# A nanobody against a Flavobacteriales START-like domain-containing protein

Target sequence: MADKQKIELEFSVKSSVRILYQCLSTSTGLSEWFADDVTIKNDQARFEWDGSVEEAKILGKKQDLFIKYQMLEDEGTDYYFEFAIRIDPLTGDVGLFVTDFAEEDEVDEQSRLWESQINELRHILGG

Starting nanobody sequence: EVQLVESGGGVVQPGGSLRLSCVASRITFSLYYMAWYRQTPGNQRDWLATIMSRDRTFYADSVKGRFTVSRDNAKNTVYLQMNSLRPEDTALYYCRDRINNYWGQGTLVTVSS

Predicted structure:
Amino acid sequence: MADKQKIELEFSVKSSVRILYQCLSTSTGLSEWFADDVTIKNDQARFEWDGSVEEAKILGKKQDLFIKYQMLEDEGTDYYFEFAIRIDPLTGDVGLFVTDFAEEDEVDEQSRLWESQINELRHILGG
Amino acid sequence: EVQLVESGGGVVQPGGSLRLSCVASRITFSLYYMAWYRQTPGNQRDWLATIMSRDRTFYADSVKGRFTVSRDNAKNTVYLQMNSLRPEDTALYYCRDRINNYWGQGTLVTVSS
Repeated sequence: MADKQKIELEFSVKSSVRILYQCLSTSTGLSEWFADDVTIKNDQARFEWDGSVEEAKILGKKQDLFIKYQMLEDEGTDYYFEFAIRIDPLTGDVGLFVTDFAEEDEVDEQSRLWESQINELRHILGG
Repeated sequence: EVQLVESGGGVVQPGGSLRLSCVASRITFSLYYMAWYRQTPGNQRDWLATIMSRDRTFYADSVKGRFTVSRDNAKNTVYLQMNSLRPEDTALYYCRDRINNYWGQGTLVTVSS
């Protein structure tokens, strides 16, 4: 497998920091937009899409600031995906920063997938 | 065993159209996120189009407006409608199950006069 490329994306989100963080870090929150079902226990995450299960570990987290996941298939590598929350100090706008890694020929699709998924998250937060 | 089988490739003149089909086995978990890619010899694969839940679609800039991805869940099939074909669209076309990272064997499209 070739080296993966880093993807860094920024999205504006209309939500409180606490509510946004719950959507990024809890079984219930992630099940609303990220996957069909999510179970988080003891820094282990289990994601289900259309009957297929993917497992990840939580590499680090800090309440209302960030959470970093590593899929089991990436164990032993420096690859991960991360959600981070930042507030624009001038406007007070809440920003969601996504870091991920993908093979070079998949970066465009992976970036568009994140845009689509974050739009779903925005919909849930506005609803 | 899960398999993806592409069909519909062939030889077509510039400006022509083709419709590719990707039939997934009954056991596939993959209709949730399906994608089309293509590859020419000596080059990496190029992403073209993705269809996800609720028939949400998105496209690479190079094919937007010319290609349309669609799905028929009753037939367990994903389609790629390709219009206004150009010689640079000549490639081996693959469908992909994004969730399980499964690929078909591909169908060849040749655009030449």

The site on this START-like protein has two parts. A helical stretch, E104 to E120, displays many acidic side chains alongside R112 and L113. Nearby strands and loops supply W33, D36 and the segment from W49 to E54. The nanobody meets them with its framework and its three binding loops, CDR1 to CDR3.

Numbering runs sequentially along each chain and follows no antibody scheme. Each mutant is compared with its parent, the best design so far. All structures and effects on binding come from computation, not experiment.

## CDR1 and the target's W49 region

The swap L31K leaves the ranking about the same. Binder L31 only grazes target D50, and lysine makes equally marginal contact with D50 and S52. The new positive charge forms no salt bridge, which may be why it brings no advantage. The parent stays.

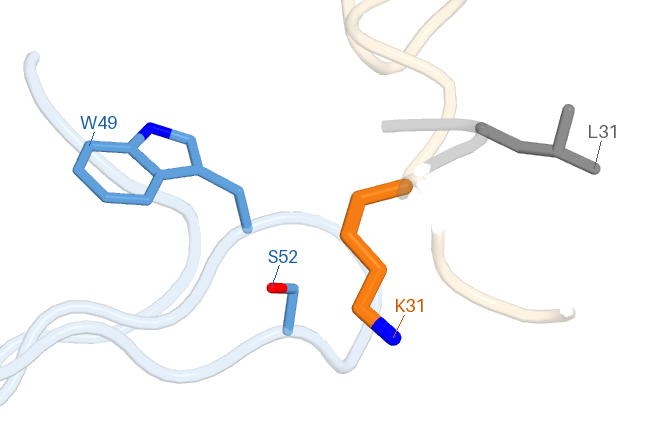
L31K near target W49 and S52, with the old binder laid onto the new pose: old side chain gray, new orange, target residues blue. Dashes in these pictures mark polar contacts in a single prediction; the text counts only contacts that most of the models share.

Y32I ranks far lower than the parent. The binder's tyrosine rests against target W49 and D50, whereas the isoleucine mutant cannot be placed reliably on the target. A short, branched side chain probably cannot replace the broad face and reach of tyrosine.

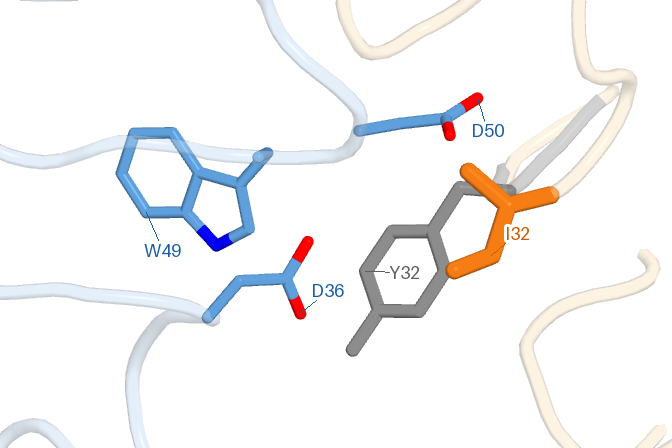
Y32I laid onto the parent's pose, with target D36, W49 and D50.

## CDR3 and the acidic helix

R98H outperforms the parent in silico and is carried forward. Binder R98 forms a salt bridge with target E109 and a hydrogen bond to Q110. Histidine still lies against E109 and now hydrogen-bonds to it, while binder R96 loses its own bridge to that glutamate. A gain despite these losses suggests that a compact, polar ring fits here better than a long, charged chain.

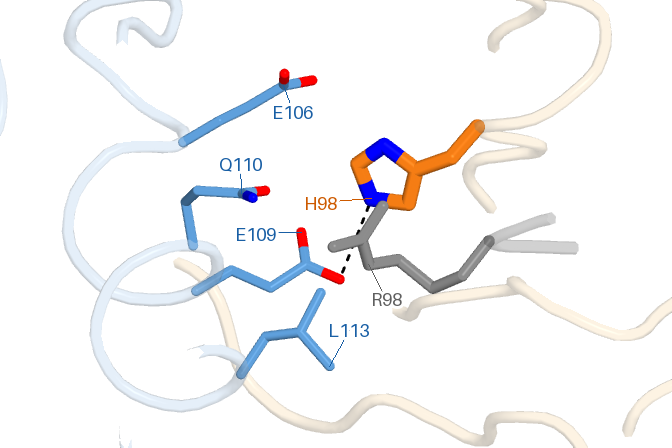
R98H beside target E106, E109, Q110 and L113.

## Around target L113 and E109

With M52Q, predicted binding is much weaker. The CDR2 methionine sits against target L113, and the mutant has no dependable bound pose. Glutamine is similar in length, but its polar amide is probably a poor partner for leucine.

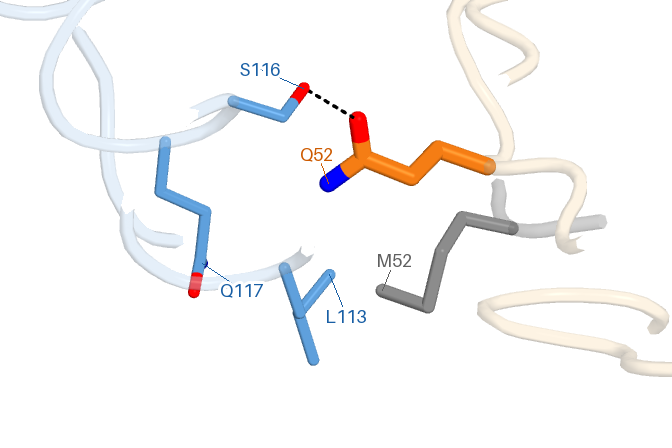
M52Q with target L113, S116 and Q117.

The A35R mutant ranks far worse. Binder A35, at the end of CDR1, brushes target E109, so arginine might seem a natural charge partner. Yet no convincing complex emerges, possibly because the space that holds a methyl group cannot take so large a side chain.

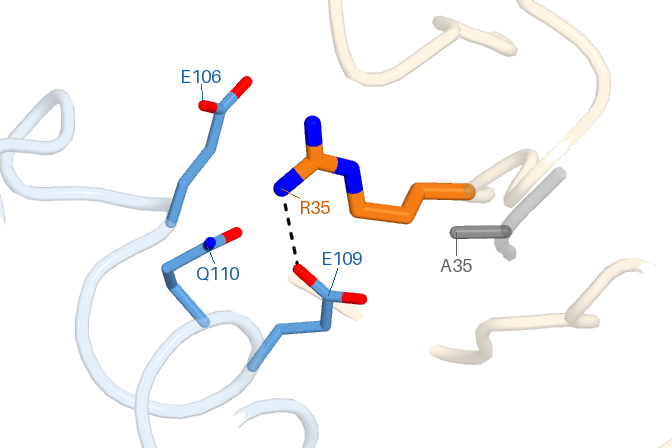
A35R near target E106, E109 and Q110.

## The CDR2 arginines

R56Y underperforms heavily in silico. Binder R56, paired with target E120 in the starting design, hydrogen-bonds to Q117 in the current parent. With tyrosine, the nanobody's placement becomes uncertain. A rigid ring may be unable to reach the helix's polar groups as flexible arginine does.

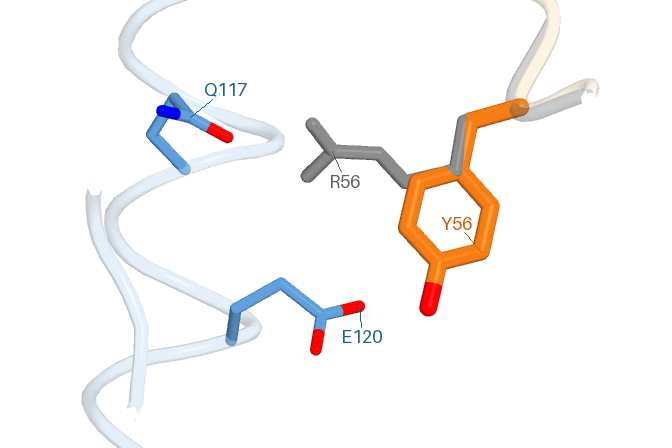
R56Y laid onto the parent's pose, beside target Q117 and E120.

Predicted binding is far weaker for R54S. Binder R54, which also began beside target E120, now forms a salt bridge with D36. Serine has neither the charge nor the length for that pairing, a plausible reason why the mutant finds no reliable pose.

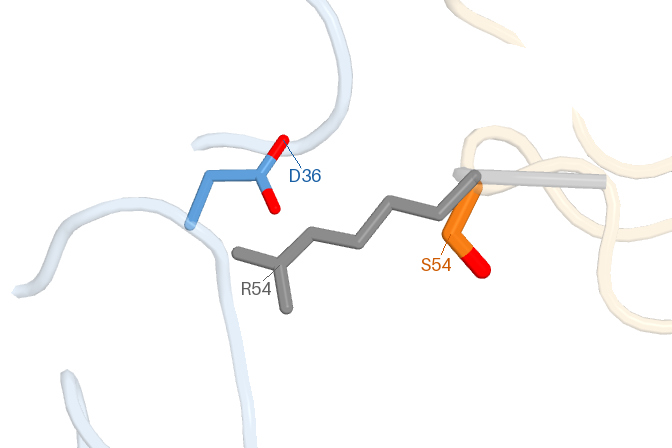
R54S laid onto the parent's pose, with target D36.

R54N also ranks far lower, again without a well-defined complex. Asparagine can donate hydrogen bonds, but it is short and neutral. Together, the two swaps suggest that polarity alone is insufficient opposite target D36, although they do not separate charge from reach.

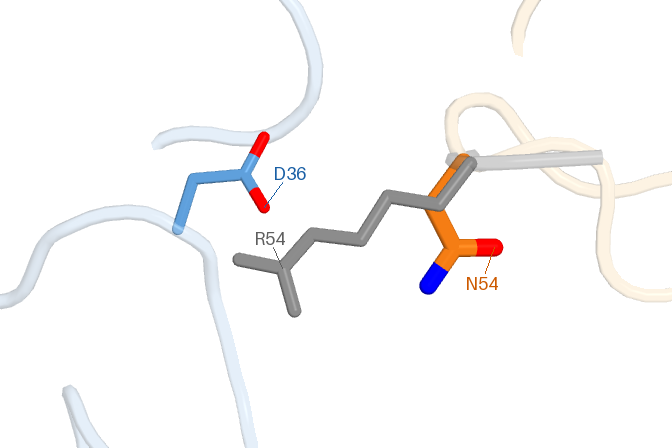
R54N and target D36, with the mutant overlaid on the parent's pose.

## CDR1 and CDR2 beside the target's strands and loops

The Y32L mutant ranks much worse. In this parent, binder Y32 lies across target W49, D50 and S52, and leucine leaves the binding mode unresolved. As with isoleucine, hydrophobicity alone seems unable to stand in for tyrosine's ring and hydroxyl.

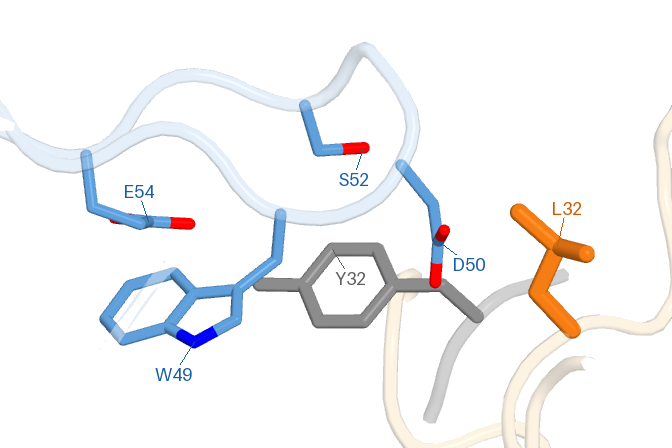
Y32L with target W49, D50, S52 and E54.

S53R ranks lower than the parent. The CDR2 serine lightly touches target D36 and W49, while arginine reaches the backbone of target W33 and makes a hydrogen bond. Meanwhile, binder R54 trades its salt bridge with D36 for one with E120, and binder Y32 loses contact with target S52. Disturbing these residues apparently costs more than the new bond returns.

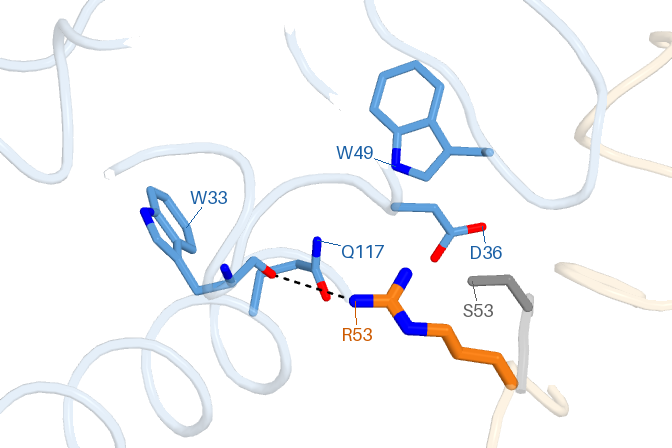
S53R among target W33, D36, W49 and Q117.

With F29D, predicted binding is stronger, and this mutant becomes the parent, carrying F29D+R98H. Neither phenylalanine nor aspartate at this CDR1 position holds a consistent contact with the target, so the contacts do not explain the gain. An effect on loop shape is one possibility.

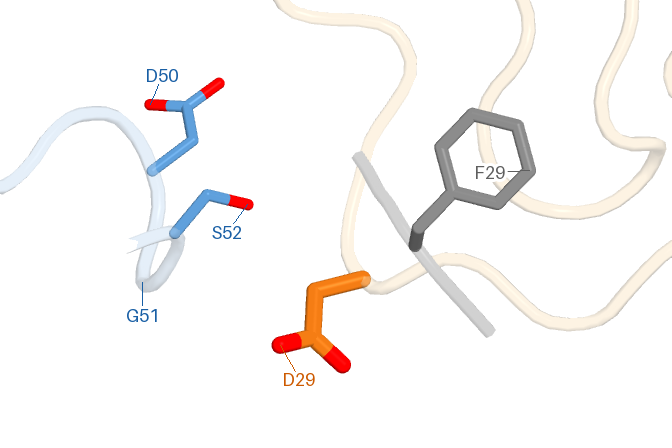
F29D with target D50, G51 and S52.

## The helix at Q110 and L113

Y33F underperforms by a wide margin in silico. Both CDR1 rings rest on target L113, but only tyrosine hydrogen-bonds to Q110. Packing is also lost between binder Y32 and target S52, and between binder T50 and target E109. Since the swap removes only a hydroxyl, that group probably helps seat the surrounding interface.

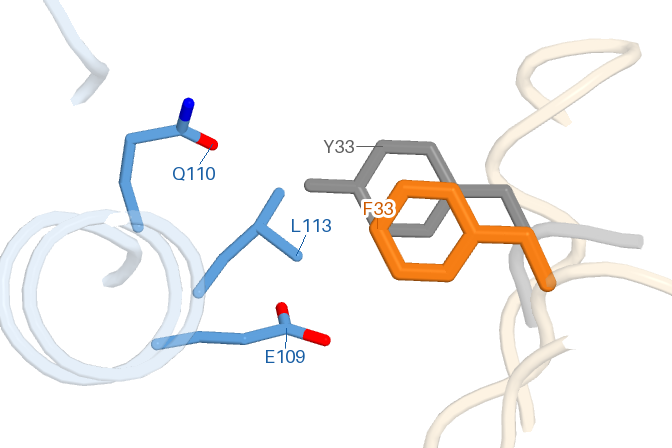
Y33F beside target E109, Q110 and L113.

M52I ranks about level with the parent and is not kept. Binder M52 only skims target L113 in this parent, and isoleucine sits against it more fully, to no clear benefit. Set beside the glutamine result, this suggests that nonpolar bulk matters more than its exact shape.

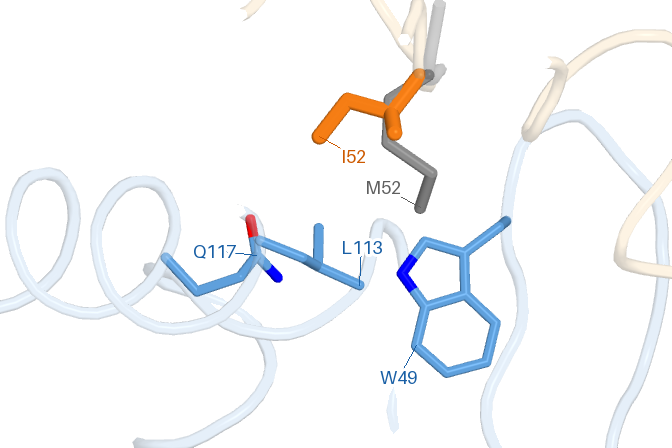
M52I with target W49, L113 and Q117.

## The target's W49 to E54 segment

The swap S30G ranks far worse. Binder S30 has a glancing contact with target D50, and glycine has no lasting contact at all. So small a loss hardly explains so large a drop. Glycine's backbone freedom may loosen CDR1.

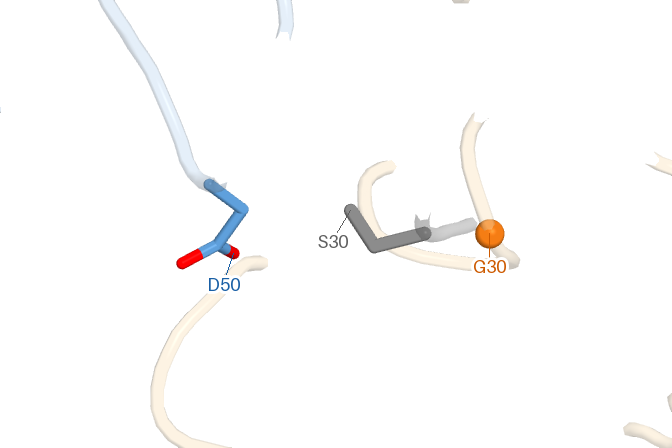
S30G near target D50.

I99H ranks higher, making F29D+R98H+I99H the parent. The CDR3 isoleucine scarcely reaches target E54, whereas histidine settles against S52 and E54 and hydrogen-bonds to the latter. Binder S30 also gains hydrogen bonds to target S52 and the backbone of D50. A polar ring seems to suit this polar strand and may help CDR1 settle beside it.

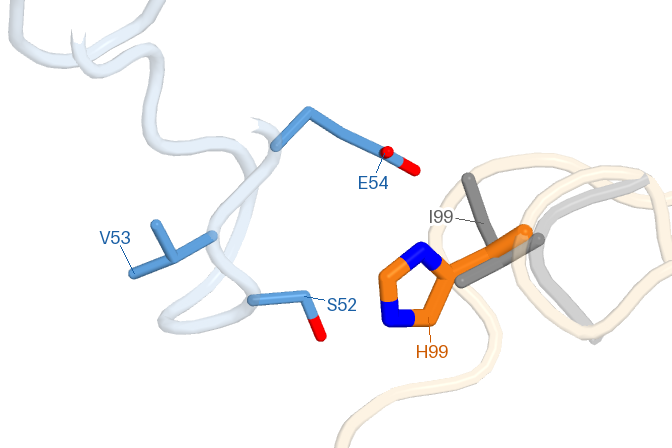
I99H beside target S52, V53 and E54.

For Y32R, predicted binding is much weaker. Binder Y32 now covers target W49, D50 and S52 and hydrogen-bonds to E54. Arginine keeps the D50 contact, hydrogen-bonds to S52 and forms a salt bridge with E54, but leaves W49. Binder S30 also loses its hold on D50 and its backbone hydrogen bond to S52. All three swaps at position 32 point to a need for aromatic packing that a salt bridge cannot replace.

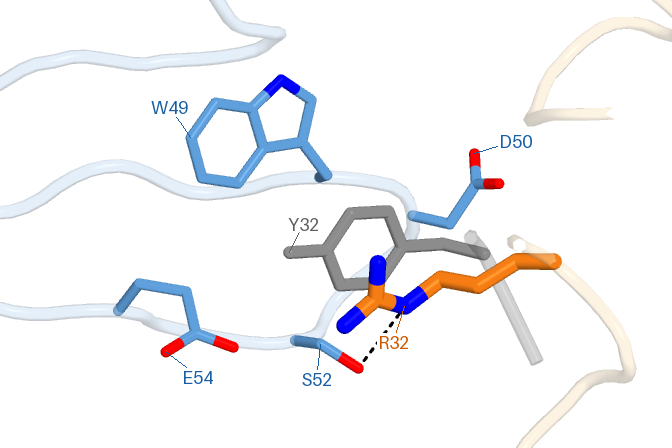
Y32R with target W49, D50, S52 and E54.

S53A leaves the ranking essentially unchanged, so the parent stays. Serine and alanine both touch target W49, and added framework contacts, binder R45 with target D105 and binder W103 with target E106, bring no clear gain. Given the arginine result, small size appears more important here than the hydroxyl.

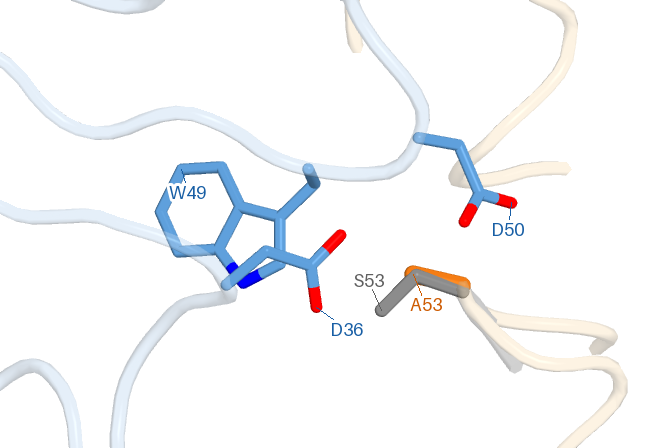
S53A near target D36, W49 and D50.

## From W49 across to the helix

The M52G mutant ranks far lower. In the current parent, binder M52 spans target W49 and L113, and with glycine no trustworthy pose is found. Removing the side chain probably leaves a gap between these hydrophobic residues, consistent with the tolerance for isoleucine.

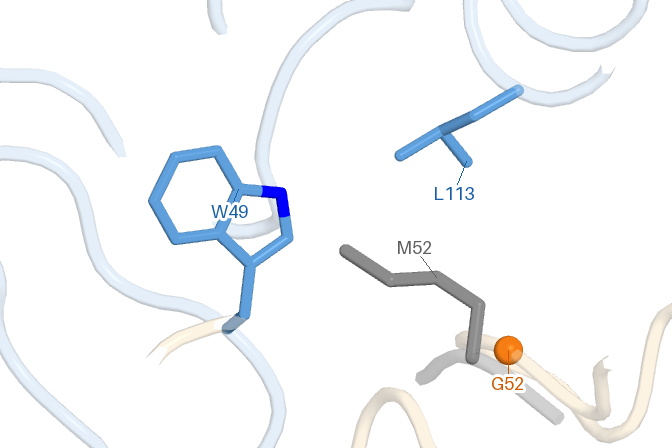
M52G with target W49 and L113.

H98Q strongly underperforms in silico. Binder H98 presses against target E109 and hydrogen-bonds to it, while the glutamine mutant cannot be positioned with confidence. Glutamine and the original arginine can both donate hydrogen bonds, so histidine's advantage probably lies in the shape and rigidity of its ring.

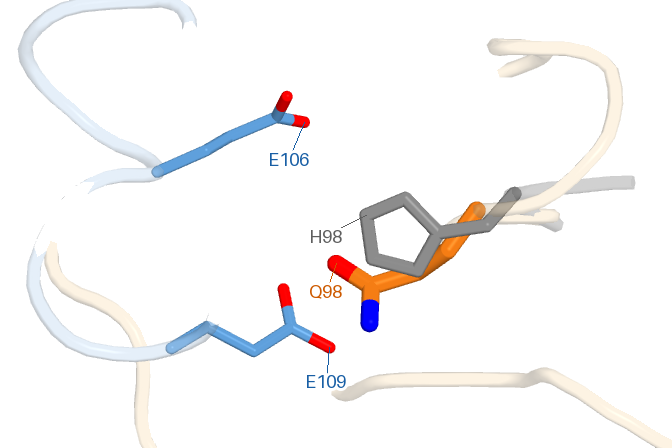
H98Q laid onto the parent's pose, beside target E106 and E109.

## The whole interface

The best design is F29D+R98H+I99H. It ranks far higher than the starting nanobody, and its interface is predicted with confidence.

Its sequence: EVQLVESGGGVVQPGGSLRLSCVASRITDSLYYMAWYRQTPGNQRDWLATIMSRDRTFYADSVKGRFTVSRDNAKNTVYLQMNSLRPEDTALYYCRDHHNNYWGQGTLVTVSS

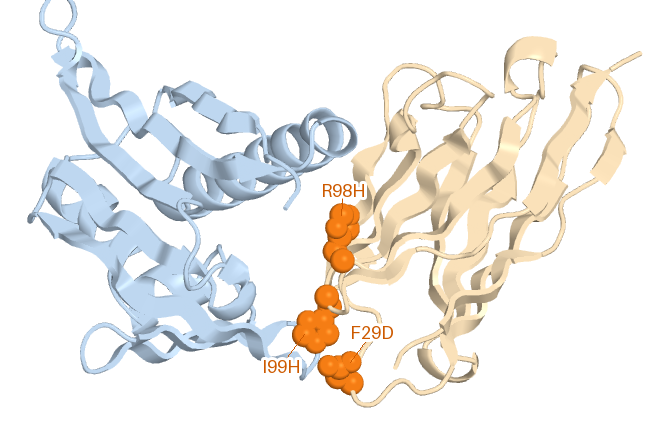
The final complex, with the target pale blue, the binder pale orange and the side chains changed by F29D+R98H+I99H as orange spheres.

Along the target's helix, the predictions favor well-fitted hydrogen-bond donors. Binder Y37, T50 and H98 converge on target E109, and binder Y33 offers its hydroxyl to Q110 and its ring to L113. Binder W47 and F58 add aromatic packing, while R45, D61 and R96 pair with target D105, R112 and E106, respectively. Of these binder positions, only 33 and 98 are tested by swaps.

Around the target's strands and loops, they favor binder Y32 against W49, H99 against E54, and S30 beside D50 and S52. Aspartate is preferred to phenylalanine at binder position 29, for unclear reasons, though it touches target S52 in the final model. In CDR2, the preferred pattern is methionine or isoleucine at 52, a small residue at 53, and arginines at 54 and 56, the first reaching target D36 and the second S116 and Q117.

The predictions disfavor nonaromatic replacements at binder position 32, loss of the hydroxyl at 33, glycine at 30 or 52, glutamine at 52 or 98, and neutral replacements for the CDR2 arginines. Although the site is acidic, new arginines at 32, 35 and 53 all rank lower: positive charge appears useful only where the side chain also fits.